# Reading an antibody interface with HapK

The target is HapK, a REDY-like protein from Actinomycetes. Its binding site spans helices and strands, mixing a hydrophobic patch with charged side chains and exposed backbone. The binder is an antibody Fv.

Target sequence: MLRAVFVRTLKAGVTYEQFMEAWVPEDVDDYPAKVSVSRNAADDRQVITILELDMSVAEFEDKRTALTRPDALERLAEIVDTTELAGLYEDVFGNKDL

Starting design: VH: QVQLQQSGPRLVRPSQTLSLTCAISGDSVNKSNIAWSWIRQSPSRGLEWLGRTYIRTSWYNDYAVSVKSRITVNPDTSRNQFTLQLNSVTPEDTALYYCARALFSEFTDLIFYWGQGTLVTVSS VL: QSALTQPASVSGSPGQSITISCTGTSSEVRNLNGVTWYQQHPDKAPKVLLYYATKRLSGVSSRFSGSKSGNTASLTISGLQAEDQADYHCSSLVMSTYHVFGGGTKLTVL

Co-folded model of the target and the binder:
Amino acid sequence: MLRAVFVRTLKAGVTYEQFMEAWVPEDVDDYPAKVSVSRNAADDRQVITILELDMSVAEFEDKRTALTRPDALERLAEIVDTTELAGLYEDVFGNKDL
Amino acid sequence: QVQLQQSGPRLVRPSQTLSLTCAISGDSVNKSNIAWSWIRQSPSRGLEWLGRTYIRTSWYNDYAVSVKSRITVNPDTSRNQFTLQLNSVTPEDTALYYCARALFSEFTDLIFYWGQGTLVTVSS
Amino acid sequence: QSALTQPASVSGSPGQSITISCTGTSSEVRNLNGVTWYQQHPDKAPKVLLYYATKRLSGVSSRFSGSKSGNTASLTISGLQAEDQADYHCSSLVMSTYHVFGGGTKLTVL
């Protein structure tokens, strides 16, 4: 299980709905990840996006272009102020391992 | 709509610093998910990516290993431009230098917009 | 030494199809899904034809197509025309940090 994690601060006056409009792919049927988007409880300009990817790192290399579209990057460039974290993480332990 | 206009000297002496400027119109240098890049081209090495600057929480740089000790790429938000400085040049740094705008993330680097190019000769 | 290898030259006659390869030669370039293809005429900056190995940039003729198999990406030009005579480059992002270019391929239209 892999997780791609992004922590972003939106520009002043940008709403969560505007972020979702910029981010969401046009064709969601074959999107290769389970997605969660959450707002920082203390800062409504900060959002975290977590992509859960049931795949190996090798499989991720084959599919990473499907996760990132140039049109989405152009739209995000207009509304994101800063990116605090962006990374790919591999699961090593969870409650089911207990 | 996005245009990149390059300027800078065409002749530089060995051991000096090569300095080039890329002015941006139709866009802002201060944008997330954009990398502002320098590439050069010579007959012996072809196209060679030199480095980029981009913003996360602050400005970051990534540089090619071959030039990392000599290169600096800086944004200038007040003039809406970015610059290249390459220190201690030799005749092997003679090349056609391009600035570029890339759609950039941790997973992709798409260098879609290129400046017109500046031929820089390093000669005594 | 580039992590991406291209033939130095290829040639074809008008109306034919030609293919230019771009091969990853190191463990750092195993997957060419992120390959970008450029066309460069003399005294001009490179112009993007394809990105993500197979996606045509808007406005690029459908005569240009891309494919990949294993560690080789390919650019195919069908219905070859005189104005297709140019240099062709491939490039890719390596290890999420460095951008690399192939050595370039000169296409001659006979």
């Amino acid at each position: 299980m892999l997780r791609a994690v992004f922590v972003r601060t939106l520009k002043a006056g940008v709403t969560y709905e505007q972020f979702m409009e910029a981010w969401v792919p046009e064709d969601v049927d074959d999107y290769p990840a389970k997605v969660s988007v959450s707002r920082n409880a203390a800062d409504d300009r900060q959002v975290i996006t977590i992509l859960e990817l049931d795949m190996s790192v090798a499989e991720f290399e084959d599919k990473r272009t499907a996760l990132t579209r140039p049109d989405a990057l152009e739209r995000l460039a207009e509304i994101v102020d800063t990116t605090e974290l962006a990374g790919l993480y591999e699961d090593v332990f969870g409650n089911k391992d207990l | 709509q996005v245009q990149l206009q390059q300027s800078g000297p065409r002749l530089v002496r060995p051991s000096q610093t090569l300095s080039l400027t890329c002015a941006i119109s139709g866009d802002s240098v201060n944008k997330s998910n954009i990398a502002w890049s320098w590439i050069r081209q010579s007959p012996s090495r072809g196209l060679e990516w030199l480095g980029r600057t981009y913003i996360r929480t602050s400005w970051y740089n990534d540089y090619a290993v071959s030039v990392k000790s000599r290169i600096t790429v800086n944004p200038d938000t007040s003039r809406n431009q970015f610059t290249l400085q390459l220190n201690s040049v030799t005749p092997e740094d003679t090349a056609l230098y391009y600035c570029a705008r890339a759609l950039f993330s941790e997973f992709t680097d798409l260098i879609f917009y290129w400046g017109q190019g500046t031929l820089v000769t390093v000669s005594s | 030494q580039s992590a991406l290898t291209q033939p130095a030259s290829v040639s074809g006659s008008p109306g034919q199809s030609i293919t230019i390869s771009c091969t990853g030669t190191s463990s750092e370039v195993r997957n060419l899904n992120g390959v970008t293809w450029y066309q460069q005429h003399p005294d001009k900056a490179p112009k993007v034809l394809l990105y993500y190995a197979t996606k045509r940039l808007s406005g690029v003729s459908s005569r240009f197509s891309g494919s990949k198999s294993g560690n080789t990406a390919s650019l195919t030009i069908s219905g070859l025309q005189a104005e297709d005579q140019a240099d062709y480059h491939c490039s890719s992002l390596v290890m999420s940090t460095y951008h690399v270019f192939g050595g370039g391929t000169k296409l001659t239209v006979l």

Numbering is sequential along each chain. At the start, heavy-chain CDR-H3 reaches target A4, F6 and F60, while CDR-H1 and CDR-H2 follow the target from L73 to E84. The light chain lies along target E61 to P70.

All structures and effects described here come from computational prediction and assessment of the interface, and none is measured. Each step alters the parent, meaning the best design so far, and is compared with it.

## The loops facing the target's helices

Q: What does heavy-chain K31→D + I34→L + L103→N do to the complex?

A: It is predicted to destabilize the complex strongly. In the parent, K31 forms a salt bridge with target E78, I34 rests against target A77, and L103 covers target P70 and E74. The variant cannot be placed reliably, but aspartate could repel E78 and asparagine offers less nonpolar surface. The parent stays.

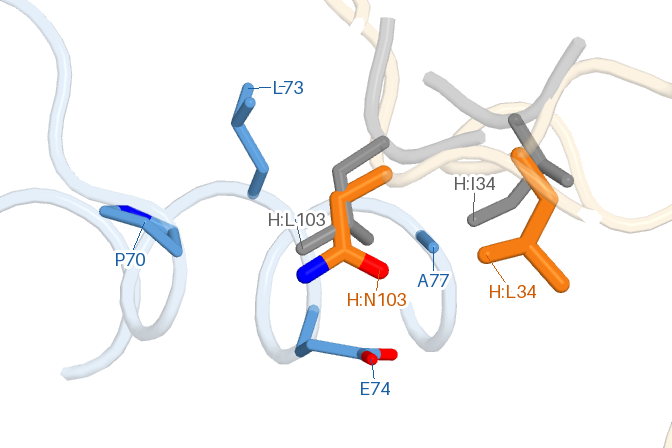
Heavy-chain L103→N + I34→L is laid onto the parent's pose near target P70, L73, E74 and A77, with old side chains gray, new ones orange and target residues blue. Throughout, dashed lines are the polar contacts of just the one model drawn; some don't hold up in repeat predictions, and the text doesn't count them.

Q: How does heavy-chain F107→M + light-chain N33→H fare?

A: The pair is computed to be highly unfavorable. The parent's F107 sits against target A4, F6 and F60, and its N33 hydrogen-bonds to the backbone of target D62. Flexible methionine may fill that hydrophobic patch less well than a flat ring, although the new geometry is uncertain and either change could be responsible.

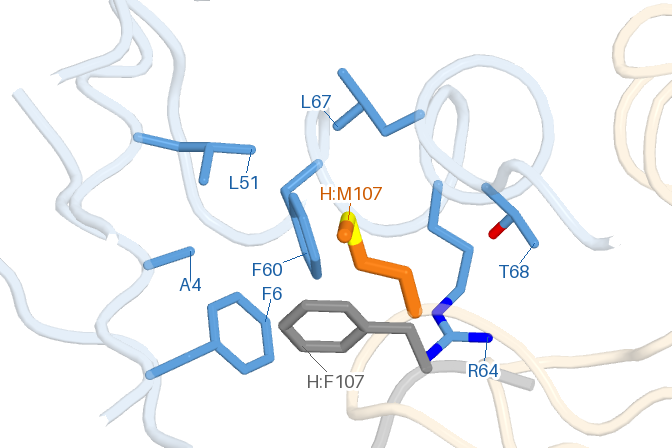
Heavy-chain F107→M is shown among target A4, F6, L51, F60 and R64.

Q: What happens with light-chain N33→T + Y51→W?

A: This step is predicted to destabilize the complex. It replaces both the asparagine bonded to target D62 and a framework tyrosine lying against target P70. No dependable structure emerges, so we can only infer that threonine's different reach or tryptophan's bulk fits poorly.

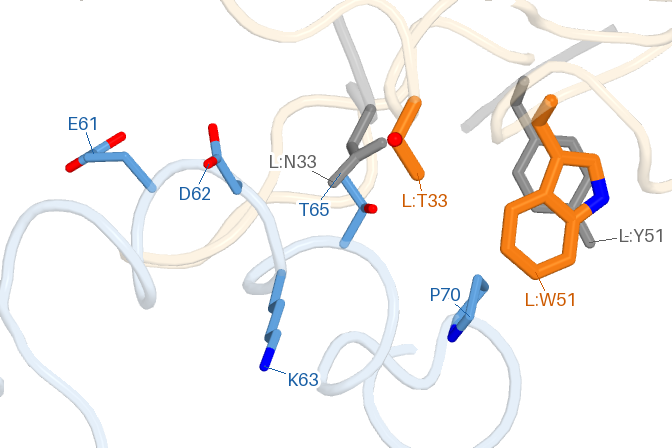
Light-chain N33→T + Y51→W appears beside target E61, D62, T65 and P70.

Q: And heavy-chain R56→K + heavy-chain F107→M + light-chain N33→S?

A: A large destabilization is predicted. The parent's R56 lies along target T83, and their backbones share a hydrogen bond. Lysine keeps the charge but lacks arginine's flat guanidinium group. Both steps containing F107→M fare badly, yet both also replace light-chain N33, and the new contacts are unresolved.

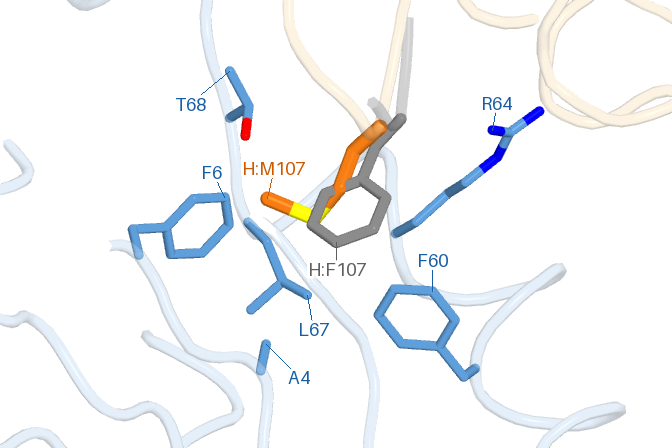
Heavy-chain F107→M is drawn with target A4, F6, F60 and L67.

## CDR-H2, CDR-H3 and the strand around target T83

Q: What does heavy-chain R56→Y do on its own?

A: It is computed to be strongly unfavorable, and here a single change is responsible. Tyrosine could in principle keep the backbone bond to target T83, so the side chain probably matters. A rigid ring may not follow the strand as arginine does, though there is no trustworthy pose to confirm this.

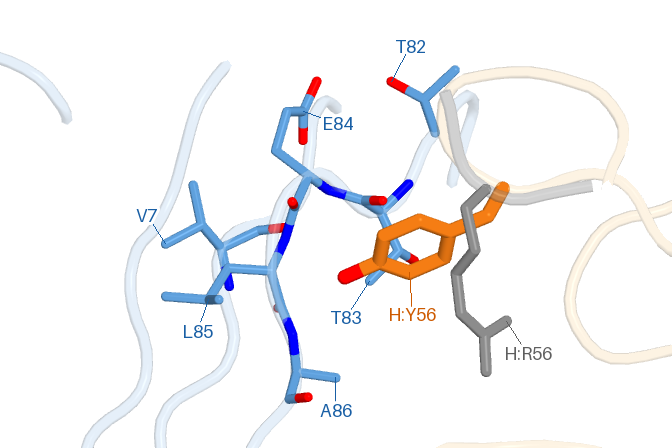
Heavy-chain R56→Y is overlaid on the parent's pose beside target V7 and T82 through A86.

Q: What should we expect from heavy-chain L103→Y + E106→W?

A: Together they are predicted to destabilize the complex greatly. In the parent, L103 meets target P70 and E74, while E106 meets target A86. Two large rings might crowd CDR-H3 against this surface, but the variant's placement is too uncertain to show it.

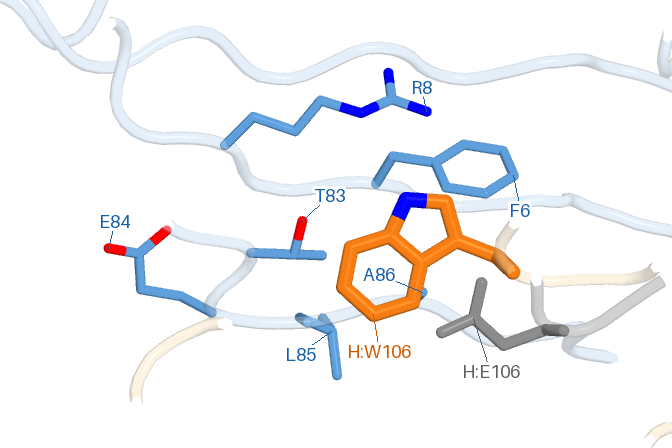
Heavy-chain E106→W is superimposed on the parent's pose near target F6, R8 and T83 through A86.

Q: Where does heavy-chain E106→W + heavy-chain L110→I + light-chain N31→K lead?

A: The computed effect is very unfavorable. The parent's L110 contacts target P70, and its N31 leans on target E61 and bonds to that residue's backbone. Lysine might seem suited to an acidic neighbor, but it need not preserve a short, directional hydrogen bond. With no reliable new contacts, tryptophan's size and isoleucine's branching remain suspects too.

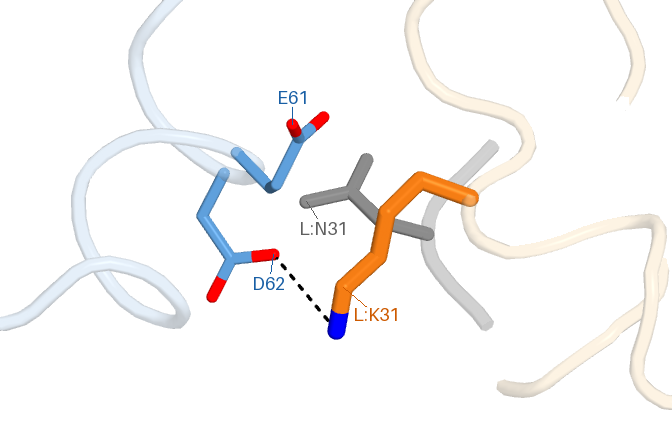
Light-chain N31→K is shown next to target E61 and D62.

## CDR-L3 and the neighboring heavy-chain loops

Q: How does the complex respond to light-chain L93→Y?

A: The change is predicted to destabilize it, so the starting design remains the parent. L93 only grazes target R64, and the tyrosine variant has no well-defined pose. The contacts do not explain this result.

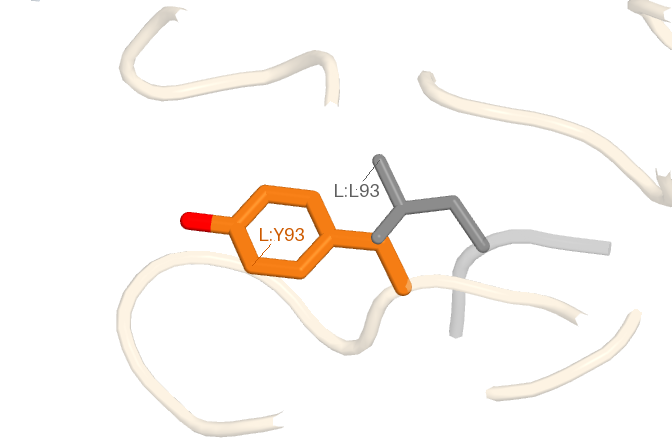
Light-chain L93→Y is shown with no target residue close enough to draw.

Q: What about heavy-chain T57→S + heavy-chain E106→L + light-chain L93→Y?

A: This combination is predicted to stabilize the complex and becomes the parent. Where E106 touches target A86, L106 nestles against target F6, G87 and L88. S57 trades threonine's contact with target E84 for a backbone bond to T83, and Y93 lies against target R64, hydrogen-bonding to it through its own backbone.

Heavy-chain F107 also gains target L51, R64 and L67. In exchange, heavy-chain S32 and R56 lose their bonds to the backbone of target D81 and T83, respectively, and heavy-chain T108 eases away from target T68. Replacing a charge with leucine beside a hydrophobic patch is a plausible source of the gain, but this step does not isolate it.

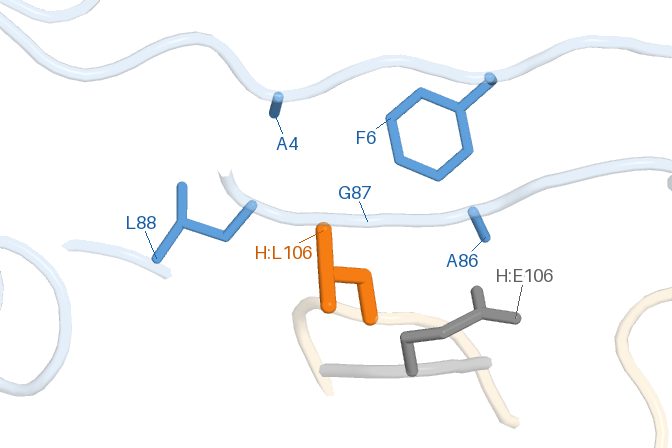
Heavy-chain E106→L appears with target A4, F6, A86, G87 and L88.

Q: What is the effect of light-chain S96→V?

A: It is computed to be sharply unfavorable. In this parent, S96 hydrogen-bonds to target E61. Valine has no hydroxyl and would put a branched, nonpolar group beside a carboxylate. That is a likely cost, though the variant's arrangement is unresolved.

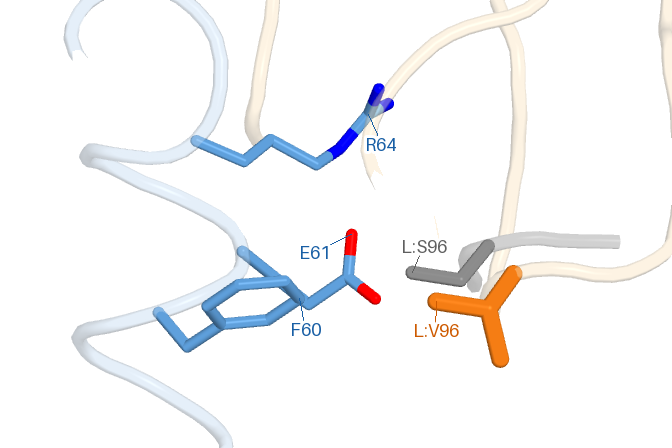
Light-chain S96→V is drawn beside target F60, E61 and R64.

Q: How does heavy-chain S57→T + heavy-chain L106→G + light-chain Y93→L compare?

A: It is predicted to destabilize the complex severely. Two changes restore starting residues at positions now bonded to target T83 and R64, while glycine removes the side chain that meets target F6, G87 and L88. Lost packing and a looser loop could explain the result, but no pose is dependable and the three effects cannot be separated.

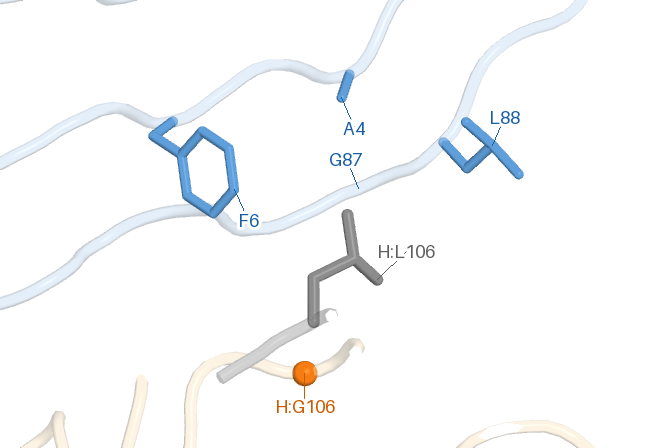
Heavy-chain L106→G is shown with target A4, F6, G87 and L88.

Q: What does heavy-chain R56→Y do in this parent?

A: Again it is computed to be strongly unfavorable. Here R56 rests on target T83 and hydrogen-bonds to the backbone of target A86. The tyrosine's contacts remain unknown, but the same result in two backgrounds suggests that arginine's reach and hydrogen-bond donors suit this strand.

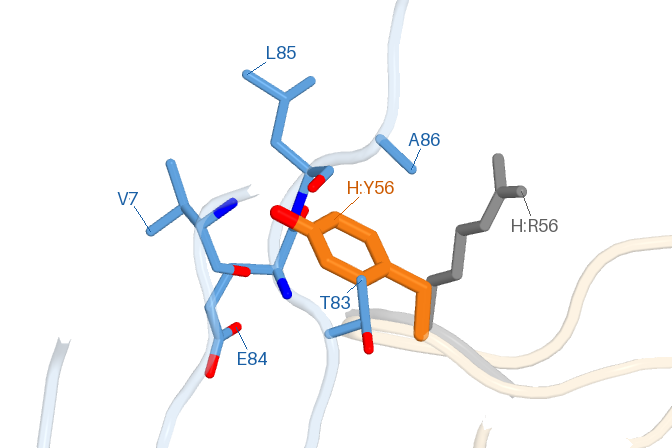
Heavy-chain R56→Y is laid onto the parent's pose near target V7 and T83 through A86.

## The surfaces around target D81 and R64

Q: What follows from heavy-chain S32→Q?

A: The change is predicted to stabilize the complex and is carried forward. S32 contacts only target V80. Glutamine extends across target V80, D81 and T82, hydrogen-bonding to the backbones of D81 and T83 and to the T83 side chain. Its longer arm and its amide, both donor and acceptor, seem well matched to this strand.

Nearby, heavy-chain N33 gains a bond to the backbone of target L73, and heavy-chain R56 recovers its backbone bond with target T83. Heavy-chain I34 loses contact with target A77.

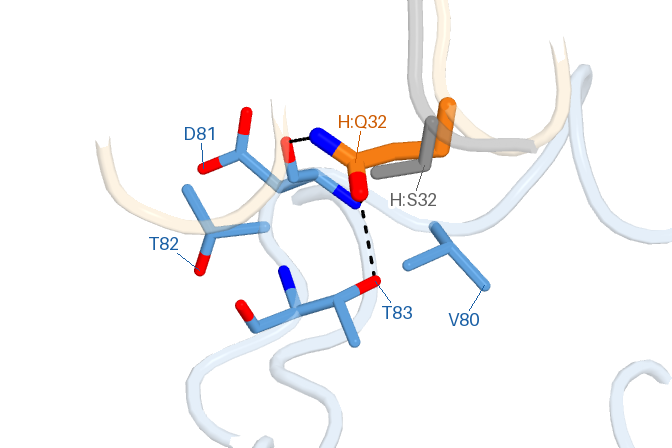
Heavy-chain S32→Q appears alongside target V80, D81, T82 and T83.

Q: How does heavy-chain S57→A + heavy-chain F107→G + light-chain G34→L turn out?

A: It is computed to be unfavorable, and the parent stays. F107 touches target A4, F6, L51, F60, R64, L67 and T68, whereas glycine holds no lasting contact. A57 keeps the backbone bond to target T83, and L34 reaches target R64 where G34 only skims T65. The missing ring is the likeliest cause, although hydrogen bonds also vanish between heavy-chain R56 and target T83, and between light-chain S96 and target E61.

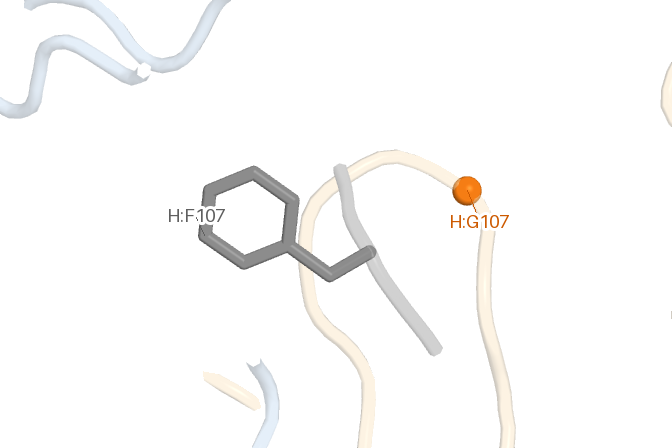
Heavy-chain F107→G is shown with the parent laid onto the new pose and no target residue near enough to draw.

Q: What do we get from light-chain N33→E + G34→D?

A: The pair is computed to be favorable, giving a new parent. D34 turns glycine's faint contact with target T65 into packing against R64 and T65, plus a salt bridge to R64. E33 gives up asparagine's bond to the backbone of target D62 and only brushes D62 and T65, while light-chain Y93 loses its packing against target R64. The salt bridge plausibly outweighs these losses, though neither change is tested alone.

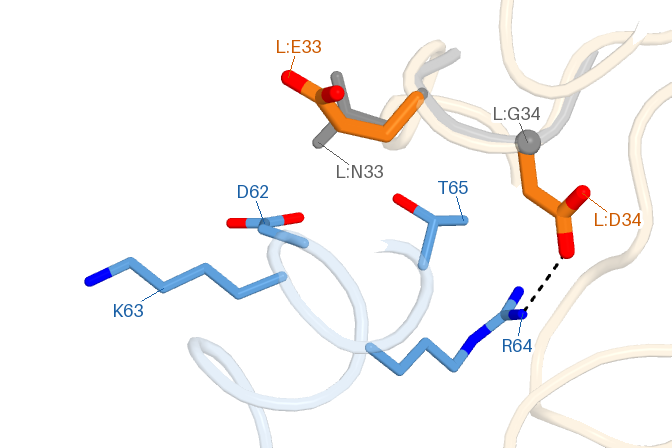
Light-chain N33→E + G34→D is drawn with target D62, K63, R64 and T65.

Q: What comes of heavy-chain T108→M + light-chain S96→G?

A: This step is predicted to destabilize the complex and is set aside. M108 settles against target T68, P70 and L73, where threonine makes only glancing contacts, but G96 loses serine's light touch on target F60, E61 and R64. Light-chain E33, Y52 and M95 gain contacts. Meanwhile, heavy-chain R56 loses its bond to target A86, and heavy-chain F107 and F112 lose target L67 and P70, respectively. The added contacts may come at the expense of more valuable ones.

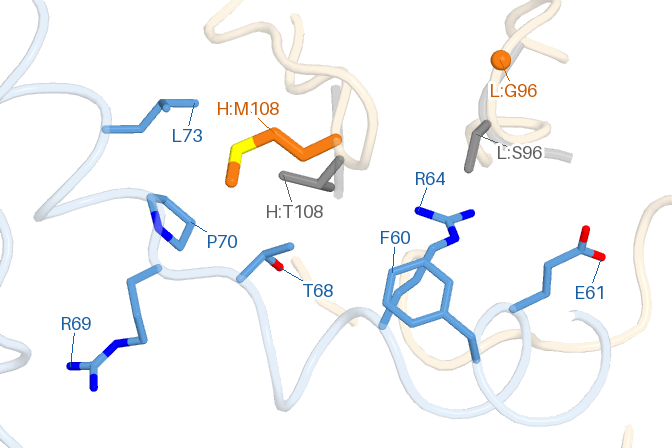
Heavy-chain T108→M + light-chain S96→G appears among target F60, E61, R64, T68, P70 and L73.

## The whole interface

The best design carries heavy-chain S32→Q + T57→S + E106→L and light-chain N33→E + G34→D + L93→Y. Together, these changes are predicted to stabilize the complex greatly relative to the start, and the interface is modelled with confidence.

Final design: VH: QVQLQQSGPRLVRPSQTLSLTCAISGDSVNKQNIAWSWIRQSPSRGLEWLGRTYIRSSWYNDYAVSVKSRITVNPDTSRNQFTLQLNSVTPEDTALYYCARALFSLFTDLIFYWGQGTLVTVSS VL: QSALTQPASVSGSPGQSITISCTGTSSEVRNLEDVTWYQQHPDKAPKVLLYYATKRLSGVSSRFSGSKSGNTASLTISGLQAEDQADYHCSSYVMSTYHVFGGGTKLTVL

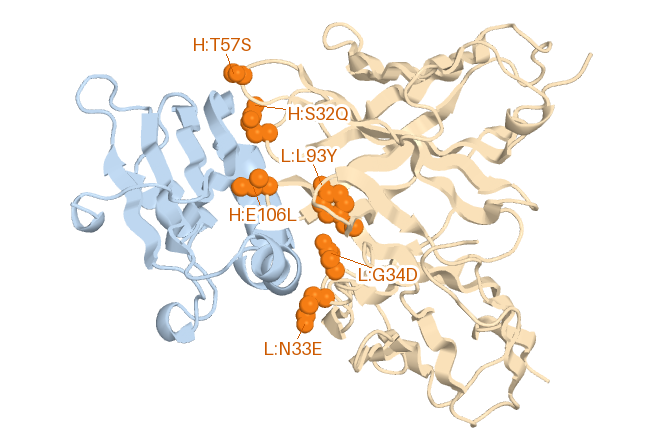
The whole final complex shows the target in pale blue and the binder in pale orange, with side chains that differ from the start as orange spheres.

At the hydrophobic patch around target F6, the predictions favor an aromatic ring at heavy-chain 107 and a medium-sized aliphatic side chain at 106. Heavy-chain L103, L110 and F112, with light-chain Y51, supply further nonpolar cover around target P70.

Along target D81 to A86, they favor long polar side chains that can bond to backbone. Heavy-chain Q32 and R56 have the clearest support, since single changes test both. At light-chain 96, near target E61, small polar serine is preferred. The favored design also pairs opposite charges: heavy-chain K31 with target E78, heavy-chain R101 with target E74, and light-chain D34 with target R64.

The predictions argue against tyrosine at heavy-chain 56 and valine at light-chain 96. Less directly, because these appear only in combinations, they disfavor methionine or glycine at heavy-chain 107, tryptophan or glycine at heavy-chain 106, and an acid facing target E78. Some preferences depend on context: light-chain Y93 is computed to be unfavorable alone, yet belongs to the combination the predictions favor most.